# Shaping a nanobody against a DUF3173 protein

A loop phenylalanine stands out on this face of the target, a DUF3173 domain-containing protein from Lactobacillales. Nearby helices mix aliphatic side chains with charged ones. The binder was a nanobody, and residues are numbered sequentially along each chain, without an antibody numbering scheme. Every verdict on binding came from scoring the interface of a predicted structure, and nothing was measured.

Target sequence: MRTATYKDLMNLGFPEHTSRDIIREAKKIAVKKFEEARKVDHNAVQLSKSPFDNRRLGIAPAEIVEQLIGIPLSK

Starting nanobody: EVQLVESGGGLVQPGGSLRLSCAASGRLYNPLIMAWYRQAPGKGRELVAGIFAGGKINYADSVKGRFTISRDNAKNTLYLQMNSLRPEDTAVYYCAAKELRYSSGGGSSLEIYSYWGQGTLVTVSS

This is the structural model for those sequences.
Amino acid sequence: MRTATYKDLMNLGFPEHTSRDIIREAKKIAVKKFEEARKVDHNAVQLSKSPFDNRRLGIAPAEIVEQLIGIPLSK
Amino acid sequence: EVQLVESGGGLVQPGGSLRLSCAASGRLYNPLIMAWYRQAPGKGRELVAGIFAGGKINYADSVKGRFTISRDNAKNTLYLQMNSLRPEDTAVYYCAAKELRYSSGGGSSLEIYSYWGQGTLVTVSS
């Protein structure tokens, strides 16, 4: 899975605080999608939390970030 | 489905102002973001300004201090007030909304859906 940090957004011209806010929103979406997938799959081994919940603070799935900002992260 | 319709574009001299509107004709239940984008001839599309869920507002550096985004929830309309316009602001401006919804069909999953307007042209020239 491709990942993104706030620095990737700053490289596109976003201010630092905006870049961090976007990553935070993308992480929230990633956690929510993980939790909903767990509810649908009754046979899945239960994980205590999403890989994006506390792992590697400040990262989010690049695809979700791209969906949020409406432009690609890589050129 | 949701339709977004932009209006308020036109020809304006440098230093002038315009106000863009984006009316949503469908129902957005829980939008993640409503935003304005622009695309100049021969350039890629860029995010100009956005309102995230919870009301947090973000601007591109190139427009900060000159443009103001706002939303009227009663009218389901997004606005972009553009002041101190420059020739480099010339572009087609698009309104977009994104929301988190379950996909239809068996085994539905939570997905991000994007809705885009047709665009309104802003030309800044003397």
């Amino acid at each position: 899975m491709r990942t993104a940090t706030y620095k990737d957004l700053m490289n596109l011209g976003f201010p630092e605080h905006t870049s961090r806010d976007i990553i935070r929103e993308a992480k929230k979406i990633a956690v929510k999608k993980f939790e909903e997938a767990r509810k649908v799959d009754h046979n899945a081994v239960q994980l205590s939390k999403s890989p994006f919940d506390n792992r590697r603070l400040g990262i989010a799935p690049a695809e979700i970030v791209e969906q949020l900002i409406g432009i690609p992260l890589s050129k | 489905e949701v339709q977004l319709v932009e209006s308020g574009g036109g020809l304006v001299q440098p230093g002038g102002s315009l106000r863009l509107s984006c009316a949503a004709s469908g129902r957005l239940y829980n939008p993640l973001i409503m935003a304005w984008y622009r695309q100049a001839p021969g350039k890629g599309r860029e995010l100009v300004a956005g309102i995230f869920a919870g009301g947090k507002i973000n601007y591109a550096d190139s427009v900060k201090g000159r443009f103001t985004i706002s939303r009227d929830n009663a009218k389901n309309t997004l606005y972009l007030q553009m002041n101190s316009l420059r020739p480099e602001d010339t572009a087609v401006y698009y309104c977009a909304a994104k929301e988190l919804r379950y996909s239809s069909g068996g085994g539905s999953s939570l997905e991000i859906y994007s809705y885009w307007g047709q665009g309104t042209l802003v030309t800044v020239s003397s």

Each mutant was made from, and compared with, the best design so far, called the parent.

## 1. Glu111 to Tyr

Glu111, in the binder's CDR3 loop, formed a salt bridge with target Lys33. Its substitution by tyrosine was predicted to be harmful. No reliable pose emerged, but a neutral ring cannot pair charges with lysine, which may explain the loss.

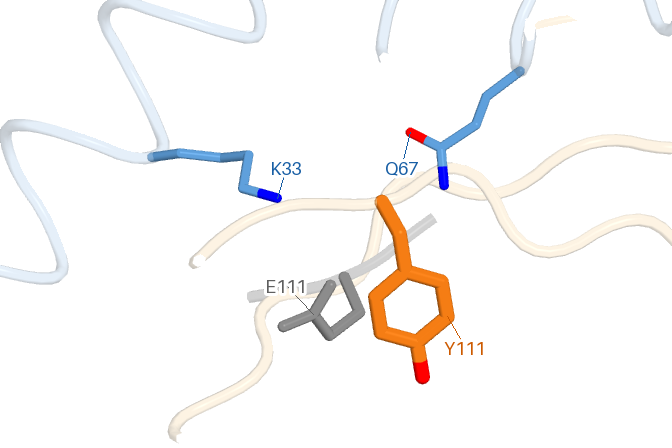
Glu111 to Tyr near target Lys33 and Gln67, with the old side chain gray, the new one orange and target residues blue. Here and below, any dashes link polar atoms that lie close in one sampled model; the description keeps to bonds found in a majority of the models.

## 2. Lys98 to Asn and Gly105 to Ser

In CDR3, Lys98 hydrogen-bonded to the backbone of target Gln67 and lay against Gln67 and Leu68, while Gly105 had no lasting contact. The mutant scored far below the parent and could not be placed with confidence. Asparagine may be too short to replace lysine, although the two substitutions were not separated.

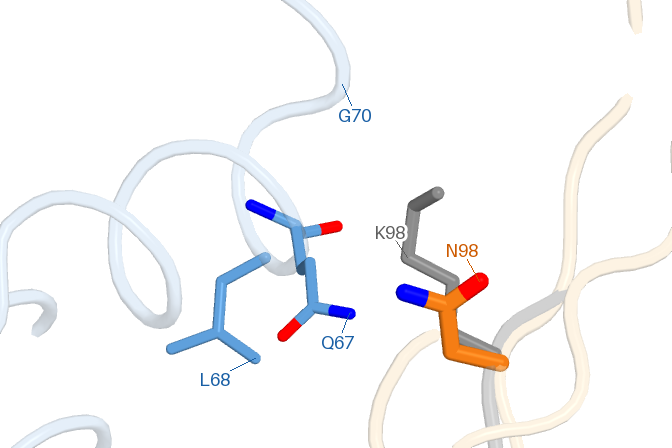
Lys98 to Asn, overlaid on the parent's pose near target Gln67, Leu68 and Gly70.

## 3. Tyr102 to Arg and Leu110 to Thr

Further along CDR3, Tyr102 touched and hydrogen-bonded to target Glu36, and Leu110 rested on target Lys32 and Lys33. The pair of substitutions was computed to be very unfavorable, leaving the pose uncertain. Threonine may cover the lysines' hydrocarbon stems poorly, or arginine may be repelled by their charges.

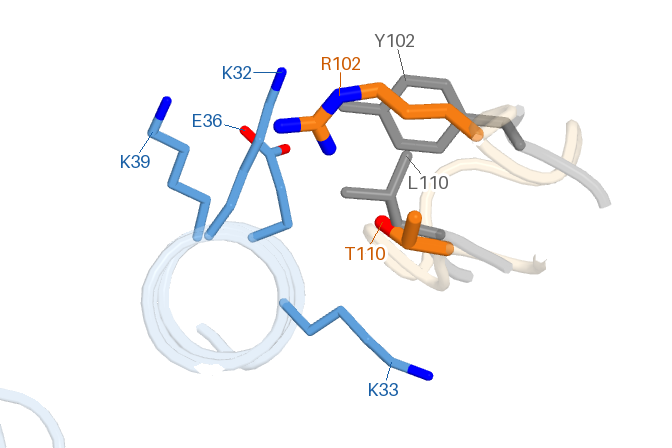
Tyr102 to Arg and Leu110 to Thr, overlaid near target Lys32, Lys33 and Glu36.

## 4. Ala53 to Leu

Ala53, in CDR2, made no consistent contact with the target. Leucine here was predicted to be helpful, and this mutant became the parent. Leu53 reached target Asp21, Ile22 and Glu25, probably filling space that a methyl group could not. Elsewhere, binder Leu100 met target Ile29, and binder Asn58 exchanged its hydrogen bond to target Thr18 for contact with Phe14, the loop phenylalanine.

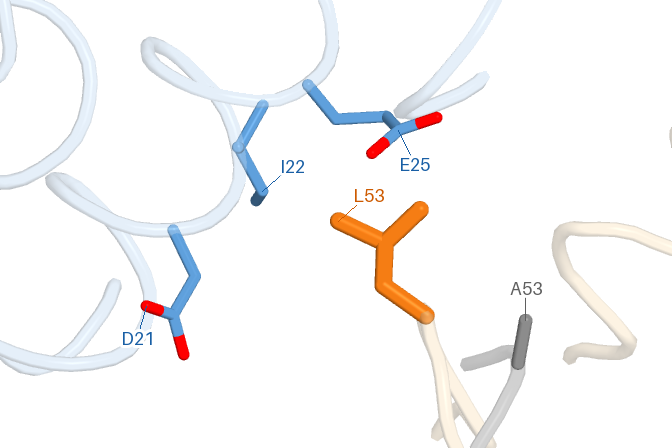
Ala53 to Leu, shown in the mutant's pose with target Asp21, Ile22 and Glu25.

## 5. Leu53 to Ser

Serine next replaced the leucine lying against target Asp21, Ile22 and Glu25. The result was expected to be a weaker binder. Ser53 only grazed Glu25, supporting the idea that nonpolar bulk was useful here.

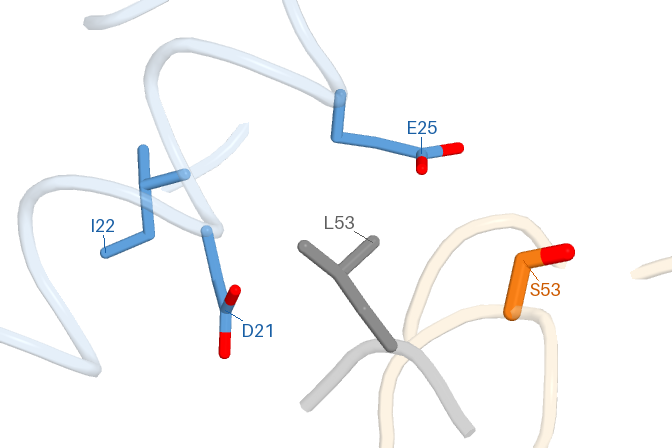
Leu53 to Ser beside target Asp21, Ile22 and Glu25.

## 6. Ile112 to Tyr

Ile112 of CDR3 nestled among target Ile29, Gln67 and Leu68. With tyrosine in its place, the design scored far below the parent. There was no dependable pose to inspect, but the long, polar-tipped ring may not fit where a compact aliphatic group did.

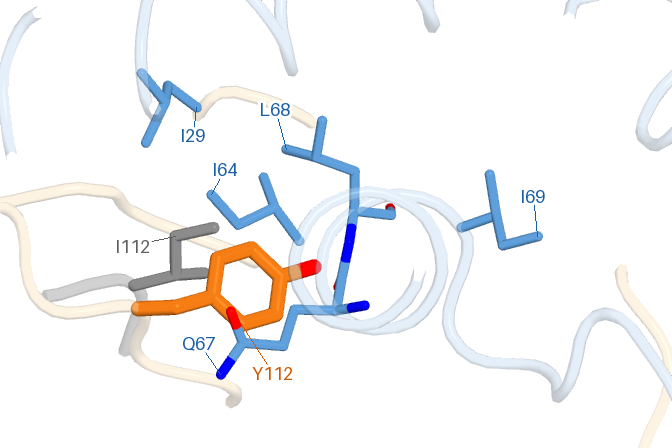
Ile112 to Tyr, overlaid near target Ile29, Gln67 and Leu68.

## 7. Leu53 to Ala and Asn58 to His

In CDR2, Leu53 contacted target Asp21, Ile22 and Glu25, while Asn58 touched target Phe14. Together the substitutions were predicted to be very harmful, and the pose was unresolved. The loss exceeded the earlier gain from Leu53, suggesting that histidine added a cost of its own.

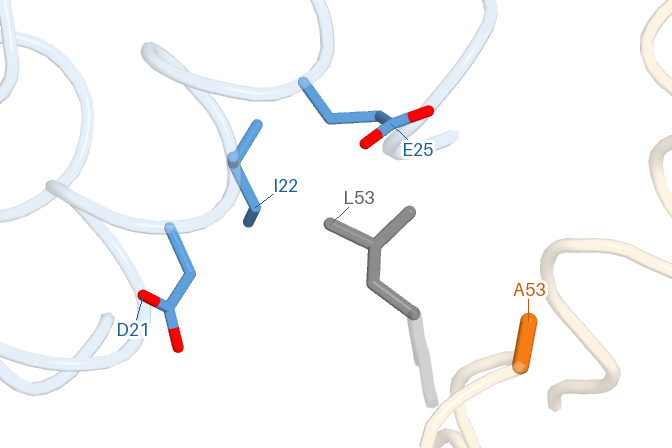
Leu53 to Ala, overlaid near target Asp21, Ile22 and Glu25.

## 8. Asn58 to Phe and Lys98 to Met

Binder Asn58 sat against target Phe14, and binder Lys98 hydrogen-bonded to the backbone of target Gln67. This combination was computed to be highly favorable, and both substitutions joined Leu53 in the new parent.

Phe58 covered target Phe14, Pro15 and Thr18, while Met98 lay on target Leu68 and Ile69. Binder Ile33 and Phe52 gained contacts along the helix bearing target Ile22, although framework Tyr37 and Arg45 lost some around target Gly70. Matching nonpolar side chains to nonpolar patches probably buried more hydrophobic surface, but neither substitution can be credited alone.

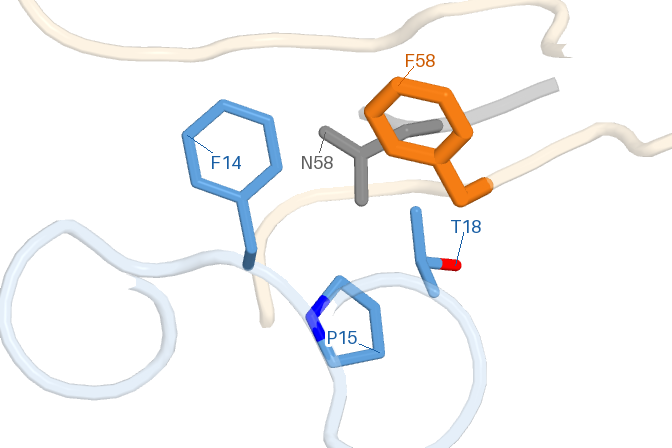
Asn58 to Phe beside target Phe14, Pro15 and Thr18.

## 9. Ser103 to Gly

Ser103 in CDR3 had no regular partner on the target. Glycine was predicted to be harmless but offered no gain, so it was not kept. It too made no lasting contact, which likely explains the tolerance, even though binder Leu110 lost its packing against target Lys33.

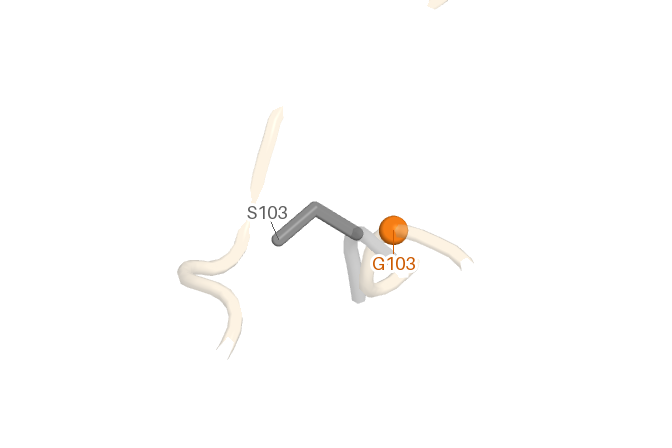
Ser103 to Gly, with no target residue near enough to draw.

## 10. Tyr59 to Leu and Met98 to Trp

Tyr59 of CDR2 only brushed target Pro15, whereas Met98 pressed against target Leu68 and Ile69. This mutant was expected to be a much weaker binder and had no trustworthy pose. Crowding by the rigid indole is plausible, though losing Tyr59 may also have mattered.

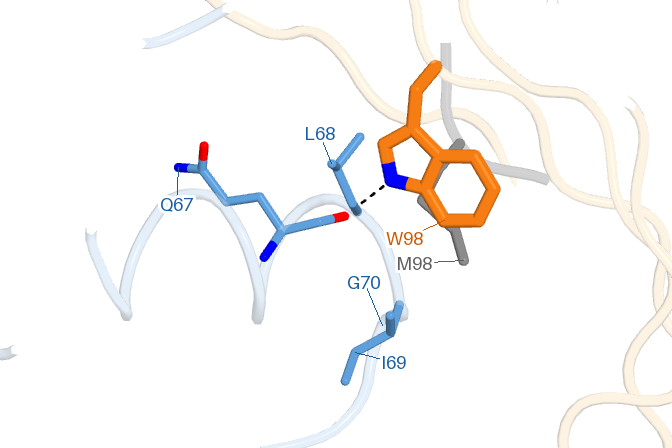
Met98 to Trp near target Gln67, Leu68, Ile69 and Gly70.

## 11. Phe58 to Leu and Ile112 to Tyr

Binder Phe58 covered target Phe14, Pro15 and Thr18, and binder Ile112 touched target Gln67 and Leu68. The double mutant scored far below the parent, with its placement uncertain. Tyr112 had already been costly alone, so this says little about leucine at position 58.

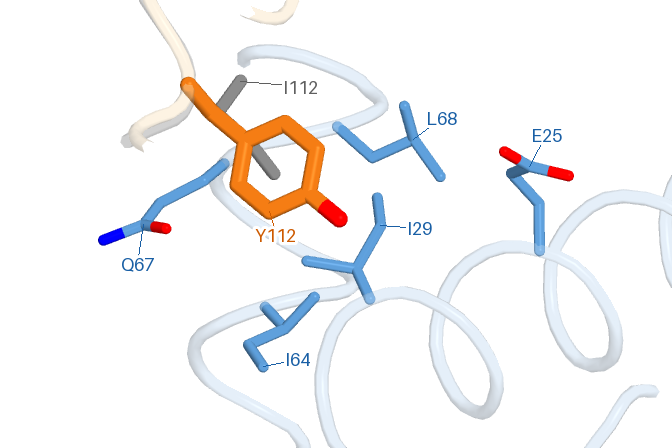
Ile112 to Tyr, overlaid near target Ile29, Ile64, Gln67 and Leu68.

## 12. Tyr102 to Asp

Binder Tyr102 leaned on target Glu36 and hydrogen-bonded to it. The aspartate mutant scored about level with the parent, which was retained. Asp102 made no persistent contact, so the tyrosine's interactions apparently added little, perhaps because water competes well for an exposed glutamate.

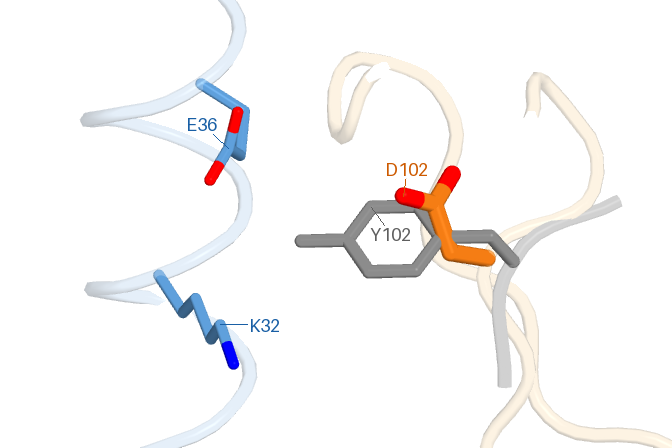
Tyr102 to Asp near target Lys32 and Glu36.

## 13. Phe58 to Ile and Leu110 to Ile

Binder Phe58 lay on the target's Phe14 patch, and binder Leu110 met target Lys32 and Lys33, hydrogen-bonding to the latter through its own backbone. The two isoleucines were computed to be strongly unfavorable. The nanobody shifted, bringing Ile58 to target Asp21 and Ile110 to target Glu36 and Ala37. Branching close to the backbone may have spoiled the fit at either position.

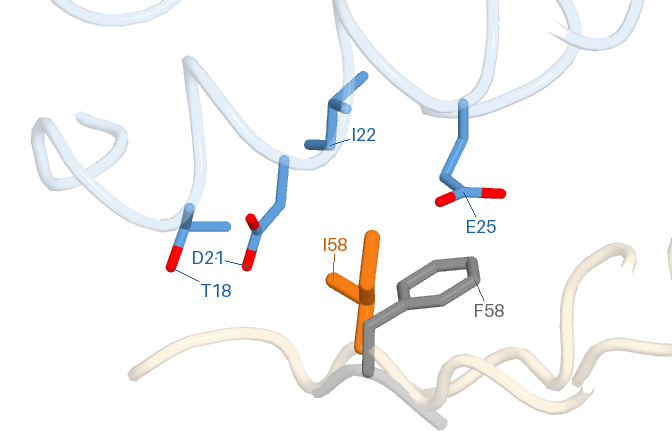
Phe58 to Ile, shown in the mutant's pose with target Thr18, Asp21, Ile22 and Glu25.

## 14. Ser114 to Asn

Ser114 of CDR3 did not consistently reach the target. Asparagine was predicted to be neutral and was not carried forward. It did hydrogen-bond to the backbone of target Gln67, but that bond may only have repaid the cost of displacing water.

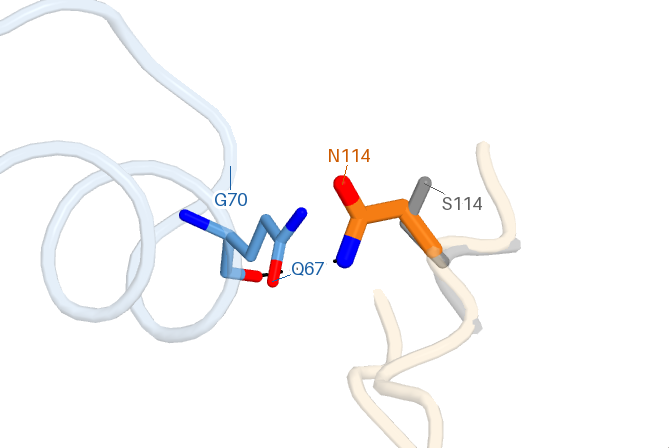
Ser114 to Asn near target Gln67 and Gly70.

## 15. Ile33 to Tyr and Phe58 to Thr

Ile33 in CDR1 bridged target Ile22 and Leu68, while binder Phe58 spanned target Phe14, Pro15 and Thr18. A much weaker binder was predicted. Tyr33 traded Ile22 for Ile69, and Thr58 hydrogen-bonded to Thr18 but no longer reached Phe14 or Pro15. Lost nonpolar packing at either position could be responsible.

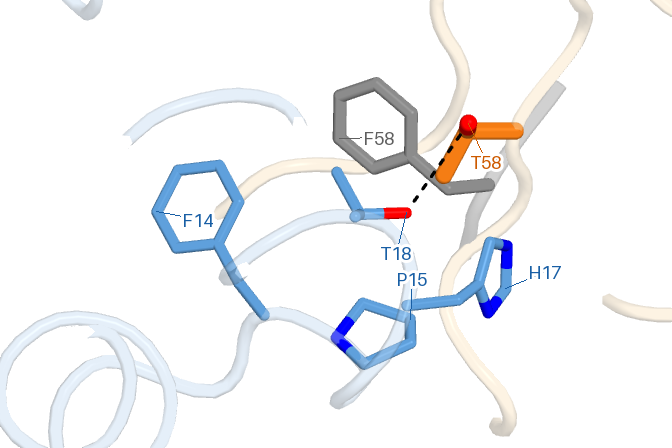
Phe58 to Thr beside target Phe14, Pro15, His17 and Thr18.

## 16. Met98 to Val

Binder Met98 extended to target Leu68 and Ile69. Valine alone was predicted to be very harmful. It only skimmed target Gln67 and Leu68, the pose moved, and binder Leu32, Ile33 and Phe52 lost contacts. The short, branched side chain probably lacked the necessary reach.

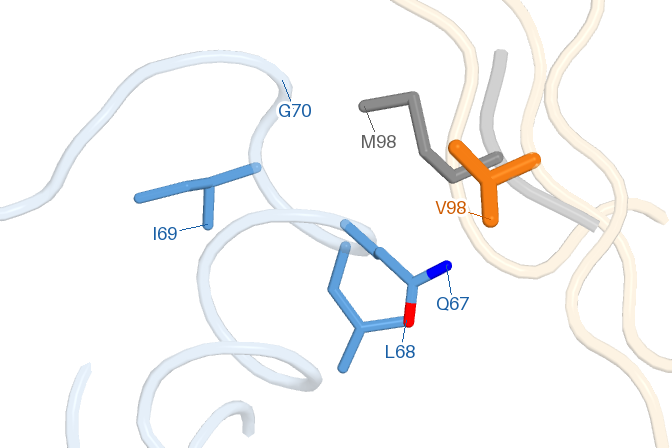
Met98 to Val near target Gln67, Leu68, Ile69 and Gly70.

## 17. Met98 to Leu

Leucine is closer in size to the methionine that touched target Leu68 and Ile69. This mutant also scored far below the parent. Leu98 kept both partners, and although binder Leu110 lost packing against target Lys33, that had been tolerated in mutant 9. The contacts do not explain the drop, though methionine's flexible, unbranched shape may matter.

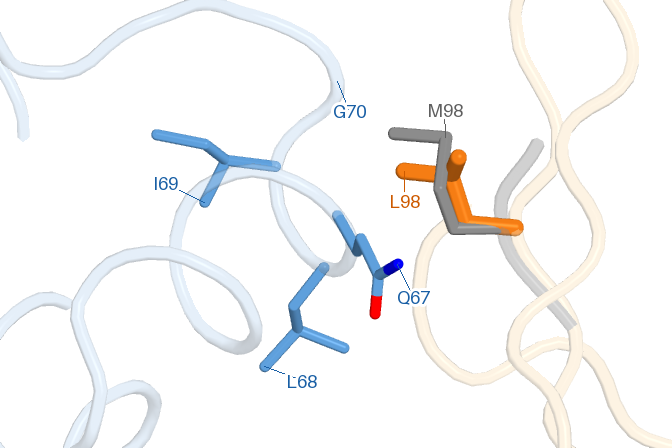
Met98 to Leu near target Gln67, Leu68, Ile69 and Gly70.

## 18. Met98 to Ile and Leu100 to Trp

In CDR3, Met98 contacted target Leu68 and Ile69, and Leu100 touched target Ile29. Replacing both was computed to be highly unfavorable. Trp100 kept Ile29 and added target Lys32, but Ile98 lost Ile69, and binder Leu32, Ile33 and Phe52 lost contacts. The resemblance to the valine mutant points to position 98, without excluding an effect of tryptophan.

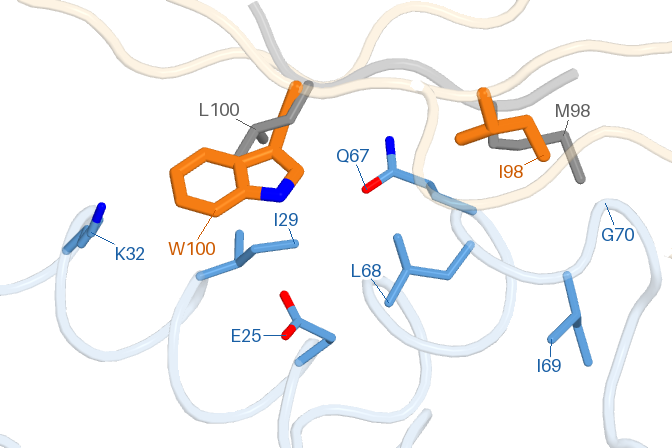
Met98 to Ile and Leu100 to Trp near target Ile29, Lys32, Leu68 and Ile69.

## What the target wants from a binder

The best design was mutant 8, carrying Ala53 to Leu, Asn58 to Phe and Lys98 to Met. Its interface was modelled with confidence, and it was expected to be a much stronger binder than the start.

Final nanobody: EVQLVESGGGLVQPGGSLRLSCAASGRLYNPLIMAWYRQAPGKGRELVAGIFLGGKIFYADSVKGRFTISRDNAKNTLYLQMNSLRPEDTAVYYCAAMELRYSSGGGSSLEIYSYWGQGTLVTVSS

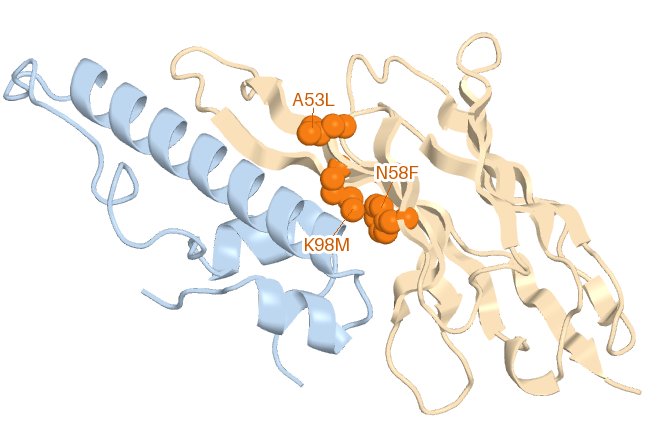
The final complex, with the target pale blue, the binder pale orange and side chains that differ from the start as orange spheres.

The predictions favored well-fitted nonpolar side chains: phenylalanine at binder position 58 over target Phe14, Pro15 and Thr18, together with long, unbranched methionine at 98 against target Leu68 and Ile69. The evidence for Phe58 was less direct, since that position never changed alone. Leucine was preferred to alanine or serine at 53, although it was not among the final model's main contacts.

The predictions also favored keeping compact Ile112 against target Gln67 and Leu68, acidic Glu111 opposite target Lys33 and, less certainly, Leu110 along the target's lysines. They argued against tyrosine at 111 or 112 and against branched replacements for Met98. Gaining or losing a hydrogen bond at binder positions 114 and 102 made little difference, so the shape of the nonpolar contacts appeared to matter more.